# Mutating a minibinder against a TNT domain-containing protein

The target was a TNT domain-containing protein from Thermoanaerobacteraceae.

Target sequence: MTAEKVETTTVKEATSSSSKVASKWLDKNGKYIWPPNDGFECTPVKKVFKPGERFDKYGKEMGRYFTALIGTPFEMRSLPSEYKITKSYNIYEVIEPFEAWEGKISPWFDQPGGGIQYKMPKTIEELINEGYIKKVKTE

Starting binder: NEDDEEEVANFIVLALMAQQEGDTELFKIAMKQLKGKEELIEKVLEKNKDNEIFRAAKKVVEAALQ

Predicted starting complex, target first:
Amino acid sequence: MTAEKVETTTVKEATSSSSKVASKWLDKNGKYIWPPNDGFECTPVKKVFKPGERFDKYGKEMGRYFTALIGTPFEMRSLPSEYKITKSYNIYEVIEPFEAWEGKISPWFDQPGGGIQYKMPKTIEELINEGYIKKVKTE
Amino acid sequence: NEDDEEEVANFIVLALMAQQEGDTELFKIAMKQLKGKEELIEKVLEKNKDNEIFRAAKKVVEAALQ
């Protein structure tokens, strides 16, 4: 097997779970078809984040979504599989208390879900700028 | 901007995945979103040149844009 064929095989193995992302999850304009109920399996409940608590997120600070209980395995987040390759992984720490919605993640994108996610009251960028959280780590 | 860079990165990888699976509809969707964004594509590919997934995707995307 040539070096080129070995590299191609390795890349295919690294993207194998992503190879199941069919066009059924993207519309004609390249927009994802997101789950109903903001991705919550059931009605979410209020959660008060306390100083020192941490949560993580795939993707940068522009949204209120894709945050989870720190350390949640990727497949339990029900995100598009390519996000594992294309999105940064970020950890945040709470500085000042705030209220968010908490709930179990429904299956979606051919991922099993089952993790705990949060819907933030505002964007991560806003929470940082207003002093509620700080970014601890980006990978 | 960086949101545009992440979106382009996503379609670059989707194009590779679509080609690997023979998903011609997904491939067309990805390449439609990349059309006309050659400067941003080059920037994203250069930023990720040490990533083997992006190196493979570069070959696929550049061939499709010629």

Every structure and binding outcome described here came from computation rather than experiment.

## D3G

Relative to the starting design, D3G weakened the predicted association with the target. Binder D3, early in helix 1, had only grazed target M62, yet the glycine variant could not be placed reliably. So slight a contact hardly explains the loss, and glycine may instead have loosened the start of the helix. The starting design remained the running best.

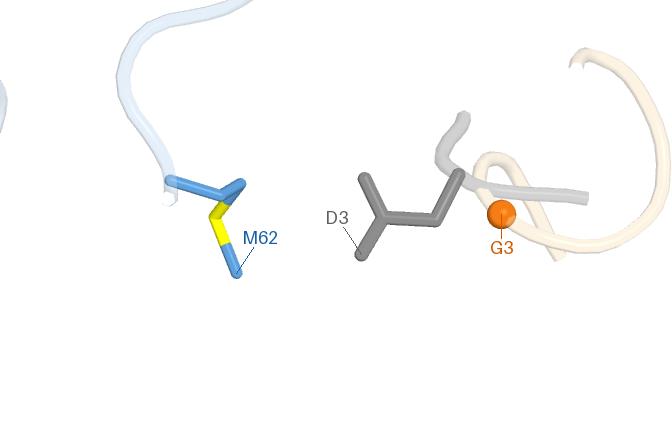
D3G near target M62, with the old side chain in gray, the new one in orange and target residues in blue. Throughout, dashed lines are the polar contacts of just the one model drawn; some don't hold up in repeat predictions, and the text doesn't count them.

## Q33N

The Q33N variant was predicted to bind more avidly than the running best. In helix 2, the shorter amide kept the hydrogen bond to the backbone of target N29 but gave up packing on target G30. Elsewhere, binder L14, M17 and I29 gained contacts with target L26, S19 and K28, respectively, suggesting that the shorter reach let neighboring surfaces settle together. Q33N was carried forward.

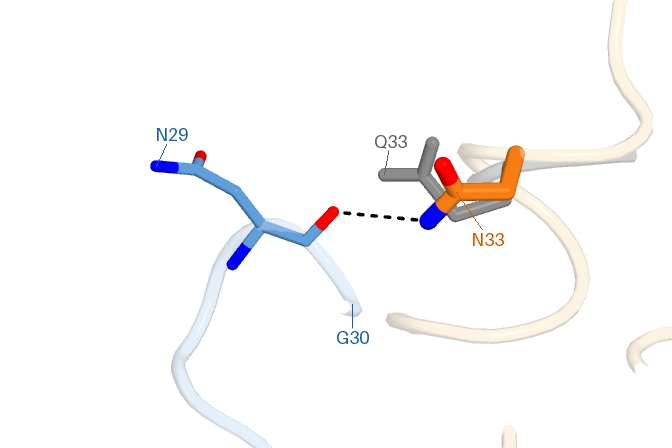
Q33N beside target N29 and G30.

## N10I

In the model, the binder bearing N10I engaged the target about as tightly as the running best did. Binder N10, in helix 1, had hydrogen-bonded to target Y32 and T86, whereas isoleucine packed against target Y83 and T86. Binder A9 also reached target T86, while binder M17 left target E82. The new packing apparently just offset the losses, and the mutation was not kept.

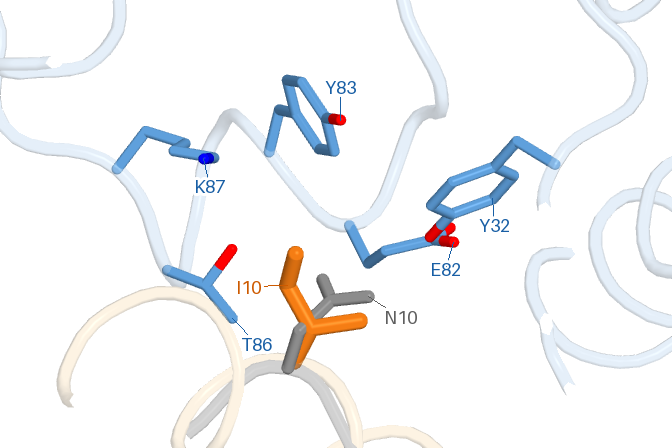
N10I among target Y32, E82, Y83, T86 and K87.

## I53N

The computed effect of I53N on binding was unfavorable. Binder I53, in helix 4, had rested against target V11, T15 and I85, and asparagine retained only I85. The binder shifted, separating its E6 from target K87 and S88 and its M17 from target T15. A polar amide probably suited this largely nonpolar patch poorly, and isoleucine stayed.

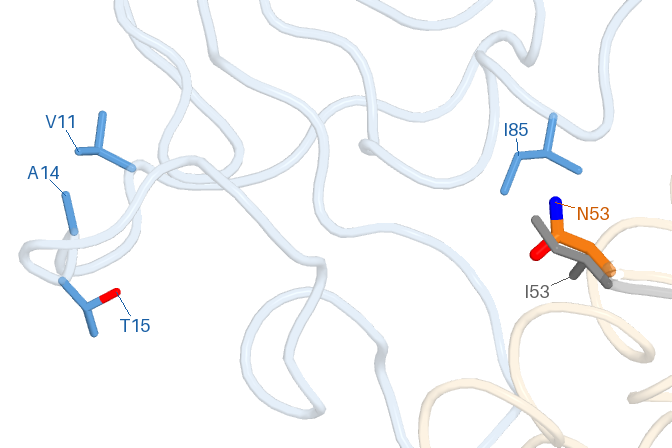
I53N with target V11, A14, T15 and I85.

## A18V

With A18V, predicted affinity fell sharply. Binder A18, in helix 1, had made only glancing contact with target S19, and the valine variant gave no dependable binding arrangement. The branched side chain may have crowded the interface or the binder's own helices, though the contacts did not establish a cause. Alanine was retained.

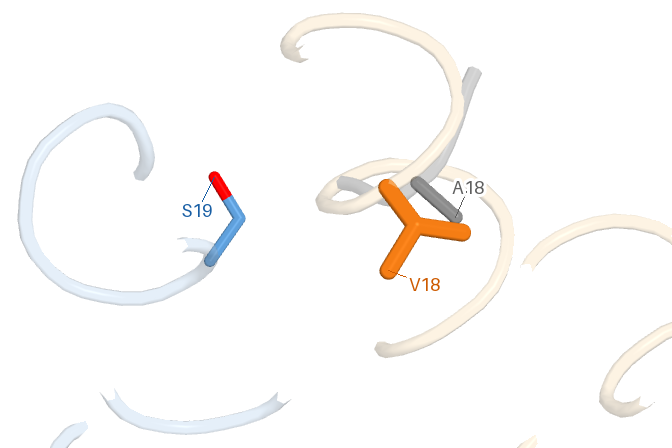
A18V near target S19.

## D3E

Relative to the running best, D3E left the predicted association essentially unaltered. Binder D3 had skimmed target K60 and M62, and the longer glutamate lay against M62 with no evident benefit. Unlike glycine, glutamate preserves the charge and suits a helix, either of which could explain the tolerance. It was not adopted.

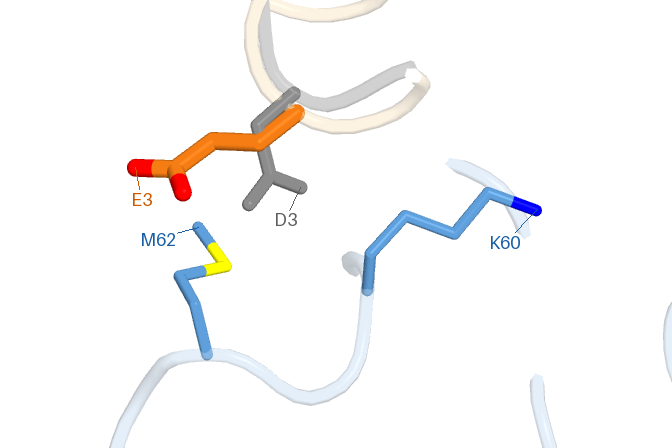
D3E beside target K60 and M62.

## N33Y

The N33Y variant was expected to bind far less avidly than the running best. Binder N33 had hydrogen-bonded to the backbone of target N29, and with tyrosine the model found no convincing complex. Since both glutamine and asparagine had made that bond, the aromatic ring was plausibly too bulky against this target loop. N33 stayed.

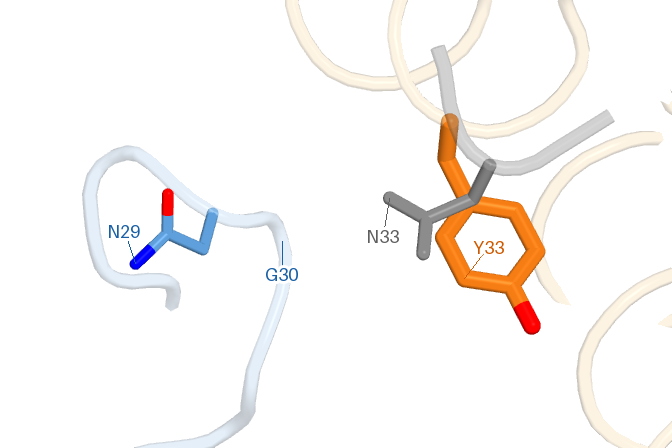
N33Y next to target N29 and G30.

## E6K

The binder bearing E6K was predicted to engage the target much less tightly than the running best did. Binder E6, in helix 1, had packed against target K60 and K87, formed a salt bridge with K87, and hydrogen-bonded to the backbone and side chain of target S88. The lysine variant had no reliable placement, probably because it put a positive charge among lysines and could not accept hydrogen bonds. It was discarded.

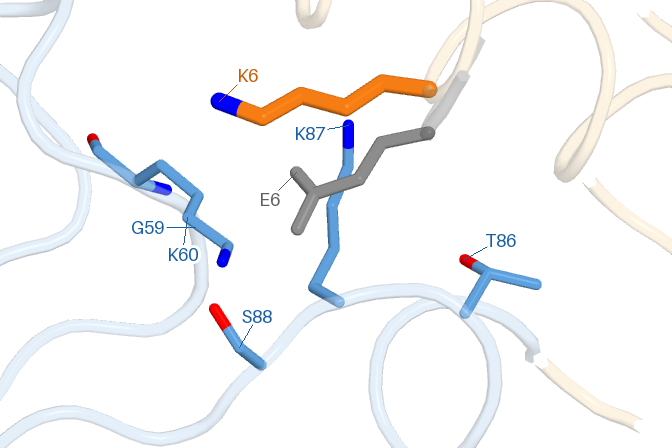
E6K among target G59, K60, T86, K87 and S88.

## N10T

For N10T, the computed effect on binding was strongly favorable. Threonine kept the hydrogen bond and packing with target T86, and exchanged the hydrogen bond to target Y32 for packing. Binder A9 gained contact with target T86, although binder E6 lost its salt bridge to target K87. Threonine seemed to combine nonpolar packing, which isoleucine had also offered, with a hydrogen bond that isoleucine could not make. N10T+Q33N became the running best.

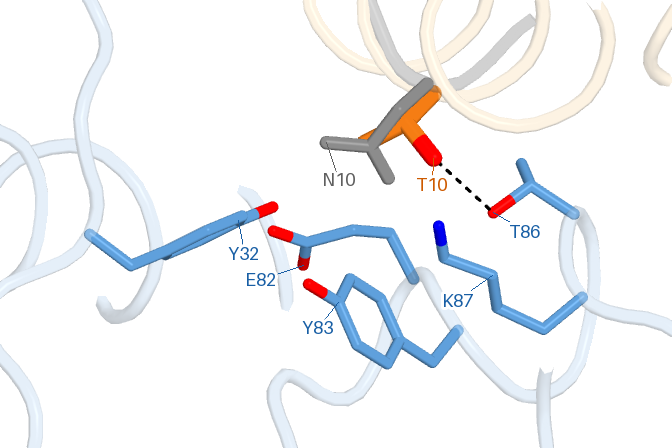
N10T with target Y32, E82, Y83, T86 and K87.

## I29Y

With I29Y, predicted affinity dropped steeply. Binder I29, in helix 2, had leaned on target K28, and the tyrosine variant could not be positioned with confidence. As at position 33, there may have been too little room for a large ring beside this target loop. Isoleucine was kept.

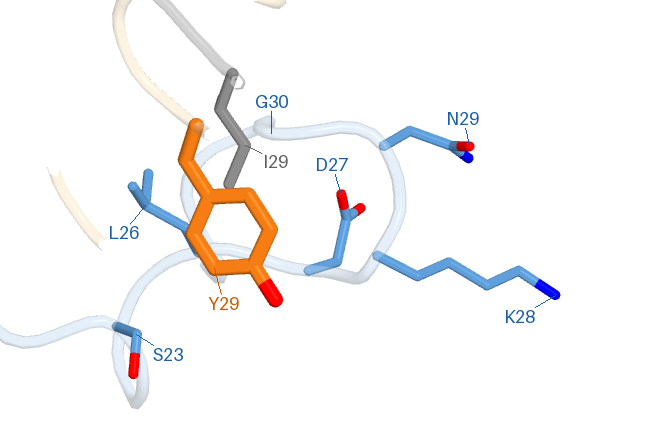
I29Y near target S23 and L26 through G30.

## E52L

Relative to the running best, E52L did not appreciably alter the modelled association. Binder E52, in helix 4, had only brushed target E7, T10 and V11, and leucine packed against target E7. Neither that contact nor the removal of a negative charge near a target glutamate appeared to matter much, and the running best stood.

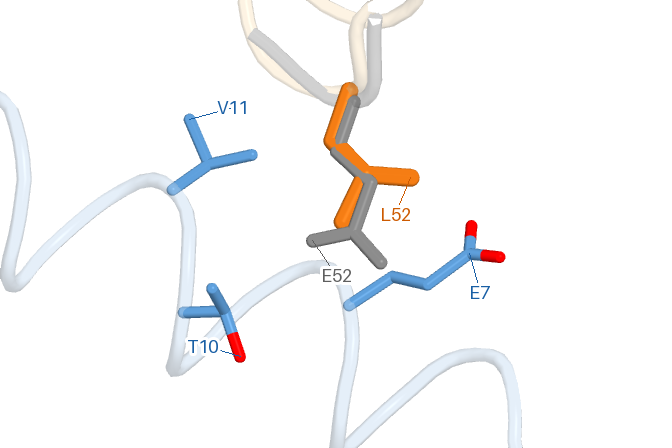
E52L beside target E7, T10 and V11.

## E52A

The E52A variant was predicted to bind about as well as the running best. Alanine also replaced the faint glutamate contacts with packing on target E7. That so small a side chain did as well as leucine suggested that this position contributed little. The mutation was not kept.

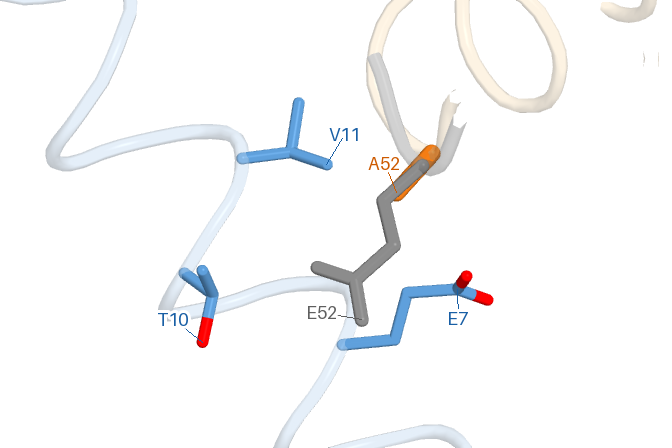
E52A beside target E7, T10 and V11.

## F11Y

In the model, the binder bearing F11Y engaged the target more tightly than the running best did. The ring, in helix 1, still lay against target G30, and the added hydroxyl allowed a hydrogen bond to that residue's backbone. Binder E7 gained a salt bridge with target K31, and binder V13 and L16 reached target V11. In exchange, binder L14 left target L26, and binder M17 and Q20 left target T15.

Glycine leaves its backbone accessible, which probably suited a ring with a polar tip, though the wider rearrangement may also have helped. N10T+F11Y+Q33N became the running best.

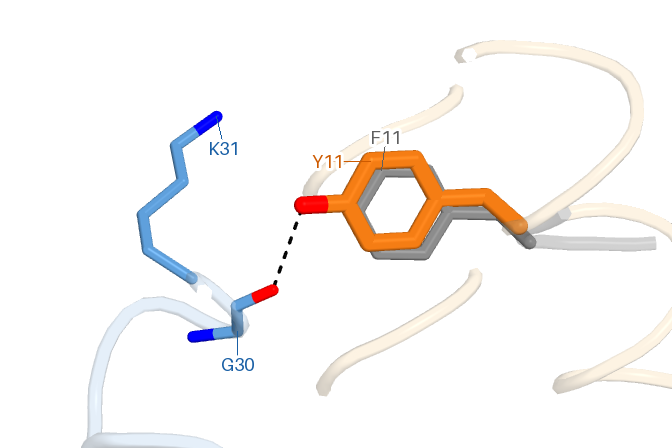
F11Y with target G30 and K31.

## E52D

The computed effect of E52D on binding was neutral. Binder E52 now lay at the fringe of target E7, T8 and T9, and aspartate stayed only marginally in touch with target E7 and T9. Shortening a scarcely engaged side chain apparently cost nothing, and the running best was unchanged.

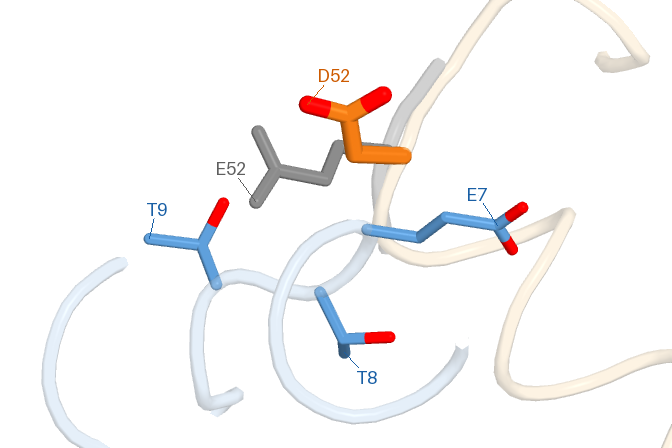
E52D near target E7, T8 and T9.

## N1V

With N1V, predicted affinity stayed about where it was. Binder N1, ahead of helix 1, had grazed target M62. Valine made no persistent contact, and binder E2 stopped packing against target K60. The chain terminus was probably too loosely engaged for this to matter, and the mutation was set aside.

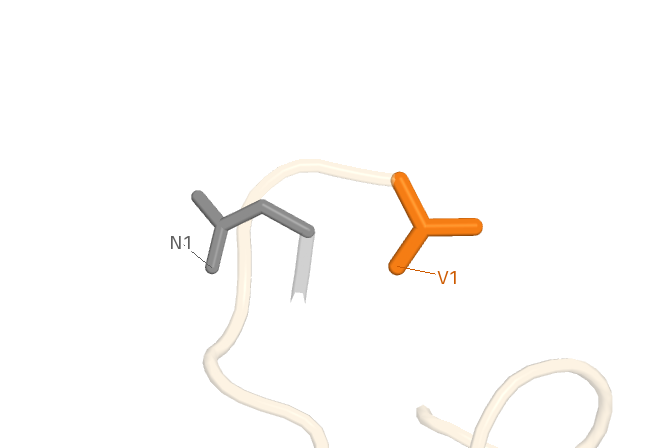
N1V, with the old binder laid onto the new pose and no target residue close enough to draw.

## D23F

Relative to the running best, D23F greatly weakened the predicted association. Binder D23, in the loop after helix 1, had packed against target S19 and hydrogen-bonded to it, while phenylalanine merely skimmed target S19 and S23. Binder V13, L16 and M17 all lost target V11. New contacts from binder M17 and Q20 to target T15, and from binder E52 to target E7, did not compensate. The bond to serine may have helped hold helix 1 in register, and D23 stayed.

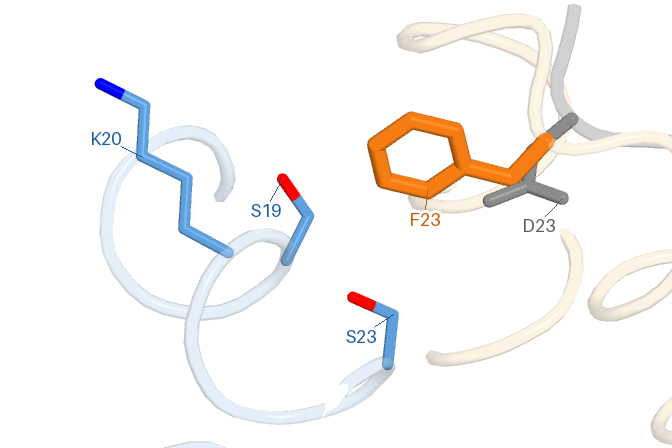
D23F near target S19, K20 and S23.

## L26T

The L26T variant was expected to bind far less avidly than the running best. Binder L26, in helix 2, had rested on target S19, whereas threonine made only faint contacts with target V21, A22, S23 and L26. Binder V13, L16 and M17 again lost target V11, although binder M17, E52 and A56 picked up target T15, T10 and V11, respectively. Threonine was probably too short and polar to fill the leucine's place, and it was rejected.

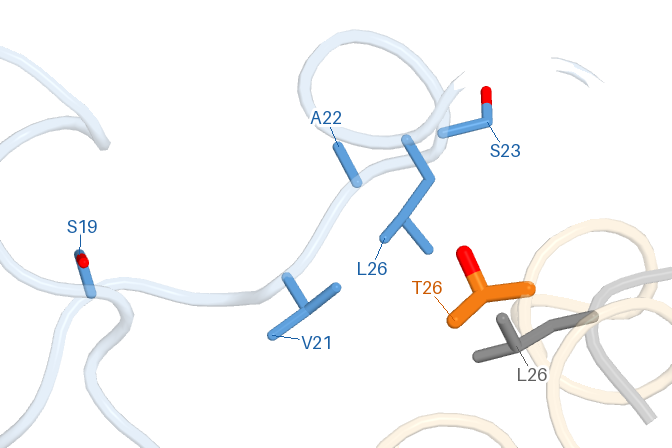
L26T among target S19, V21, A22, S23 and L26.

## E52F

The binder bearing E52F was predicted to engage the target about as tightly as the running best did. Glutamate had brushed target E7, T8 and T9, and phenylalanine found no lasting partner. Like leucine, alanine and aspartate, it pointed to a peripheral position with little chemical preference. It was not adopted.

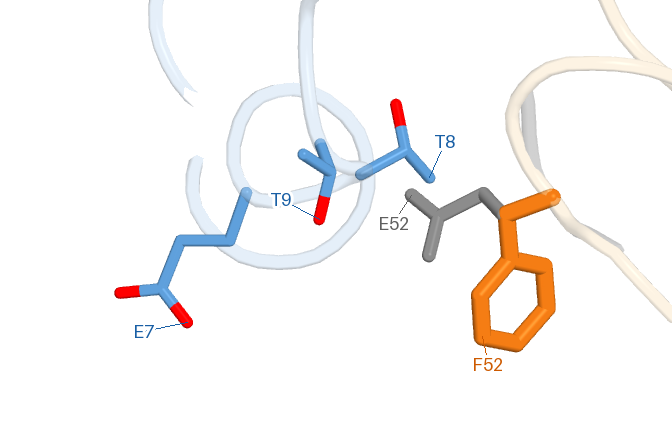
E52F near target E7, T8 and T9.

## Y11L

For Y11L, the computed effect on binding was strongly unfavorable. Leucine lost both the packing and the backbone hydrogen bond at target G30, with no stable contact in their place. Binder V13, L16 and M17 came away from target V11, while binder Q20 bonded to target T15 and binder E52 met target T10 and V11. Together with the phenylalanine result, this suggested that the ring supplied the reach to G30 and the hydroxyl secured it. Tyrosine was retained.

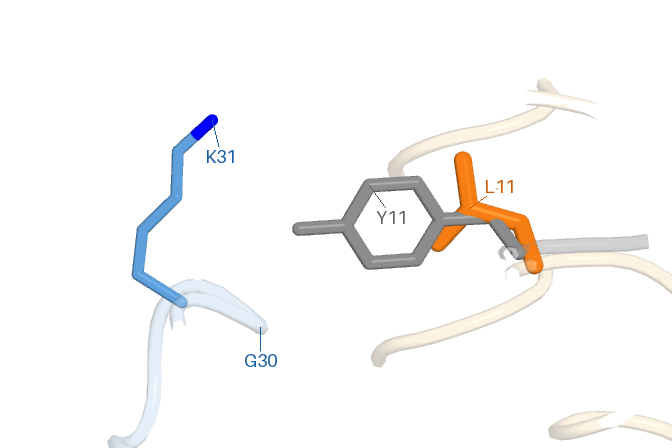
Y11L with target G30 and K31.

## The final design and what the predictions favor

The best design overall was N10T+F11Y+Q33N, which had a confidently modelled interface and was predicted to bind far better than the start.

Final binder: NEDDEEEVATYIVLALMAQQEGDTELFKIAMKNLKGKEELIEKVLEKNKDNEIFRAAKKVVEAALQ

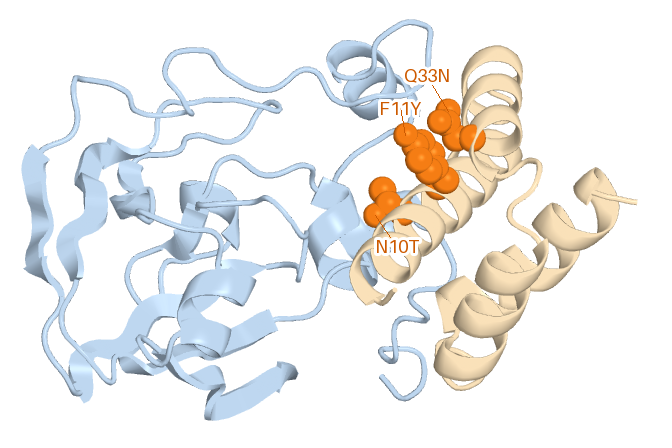
The whole final complex, with the target in pale blue, the binder in pale orange and side chains that differ from the start as orange spheres.

The predictions favored an interface carried mainly by binder helix 1. Position 6 suited an acidic hydrogen-bond acceptor near target K60, K87 and S88. Position 10 did best with threonine, which could both pack and hydrogen-bond at target T86, and position 11 with tyrosine reaching the backbone of target G30. Nonpolar binder V13, L16 and M17 covered target V11. They were never mutated, but that packing disappeared in several of the poorest variants.

Beyond helix 1, the models favored aspartate at binder position 23 and leucine at 26 against target S19, a short amide at 33 for the backbone of target N29, and hydrophobic isoleucine at 53 against target V11 and I85. Changes at binder positions 1 and 52 offered no predicted gain.

The predictions argued against a positive charge at binder position 6, glycine at 3, added bulk at 18, aromatic rings at 23, 29 or 33, loss of the ring at 11, and small polar replacements at 26 or 53.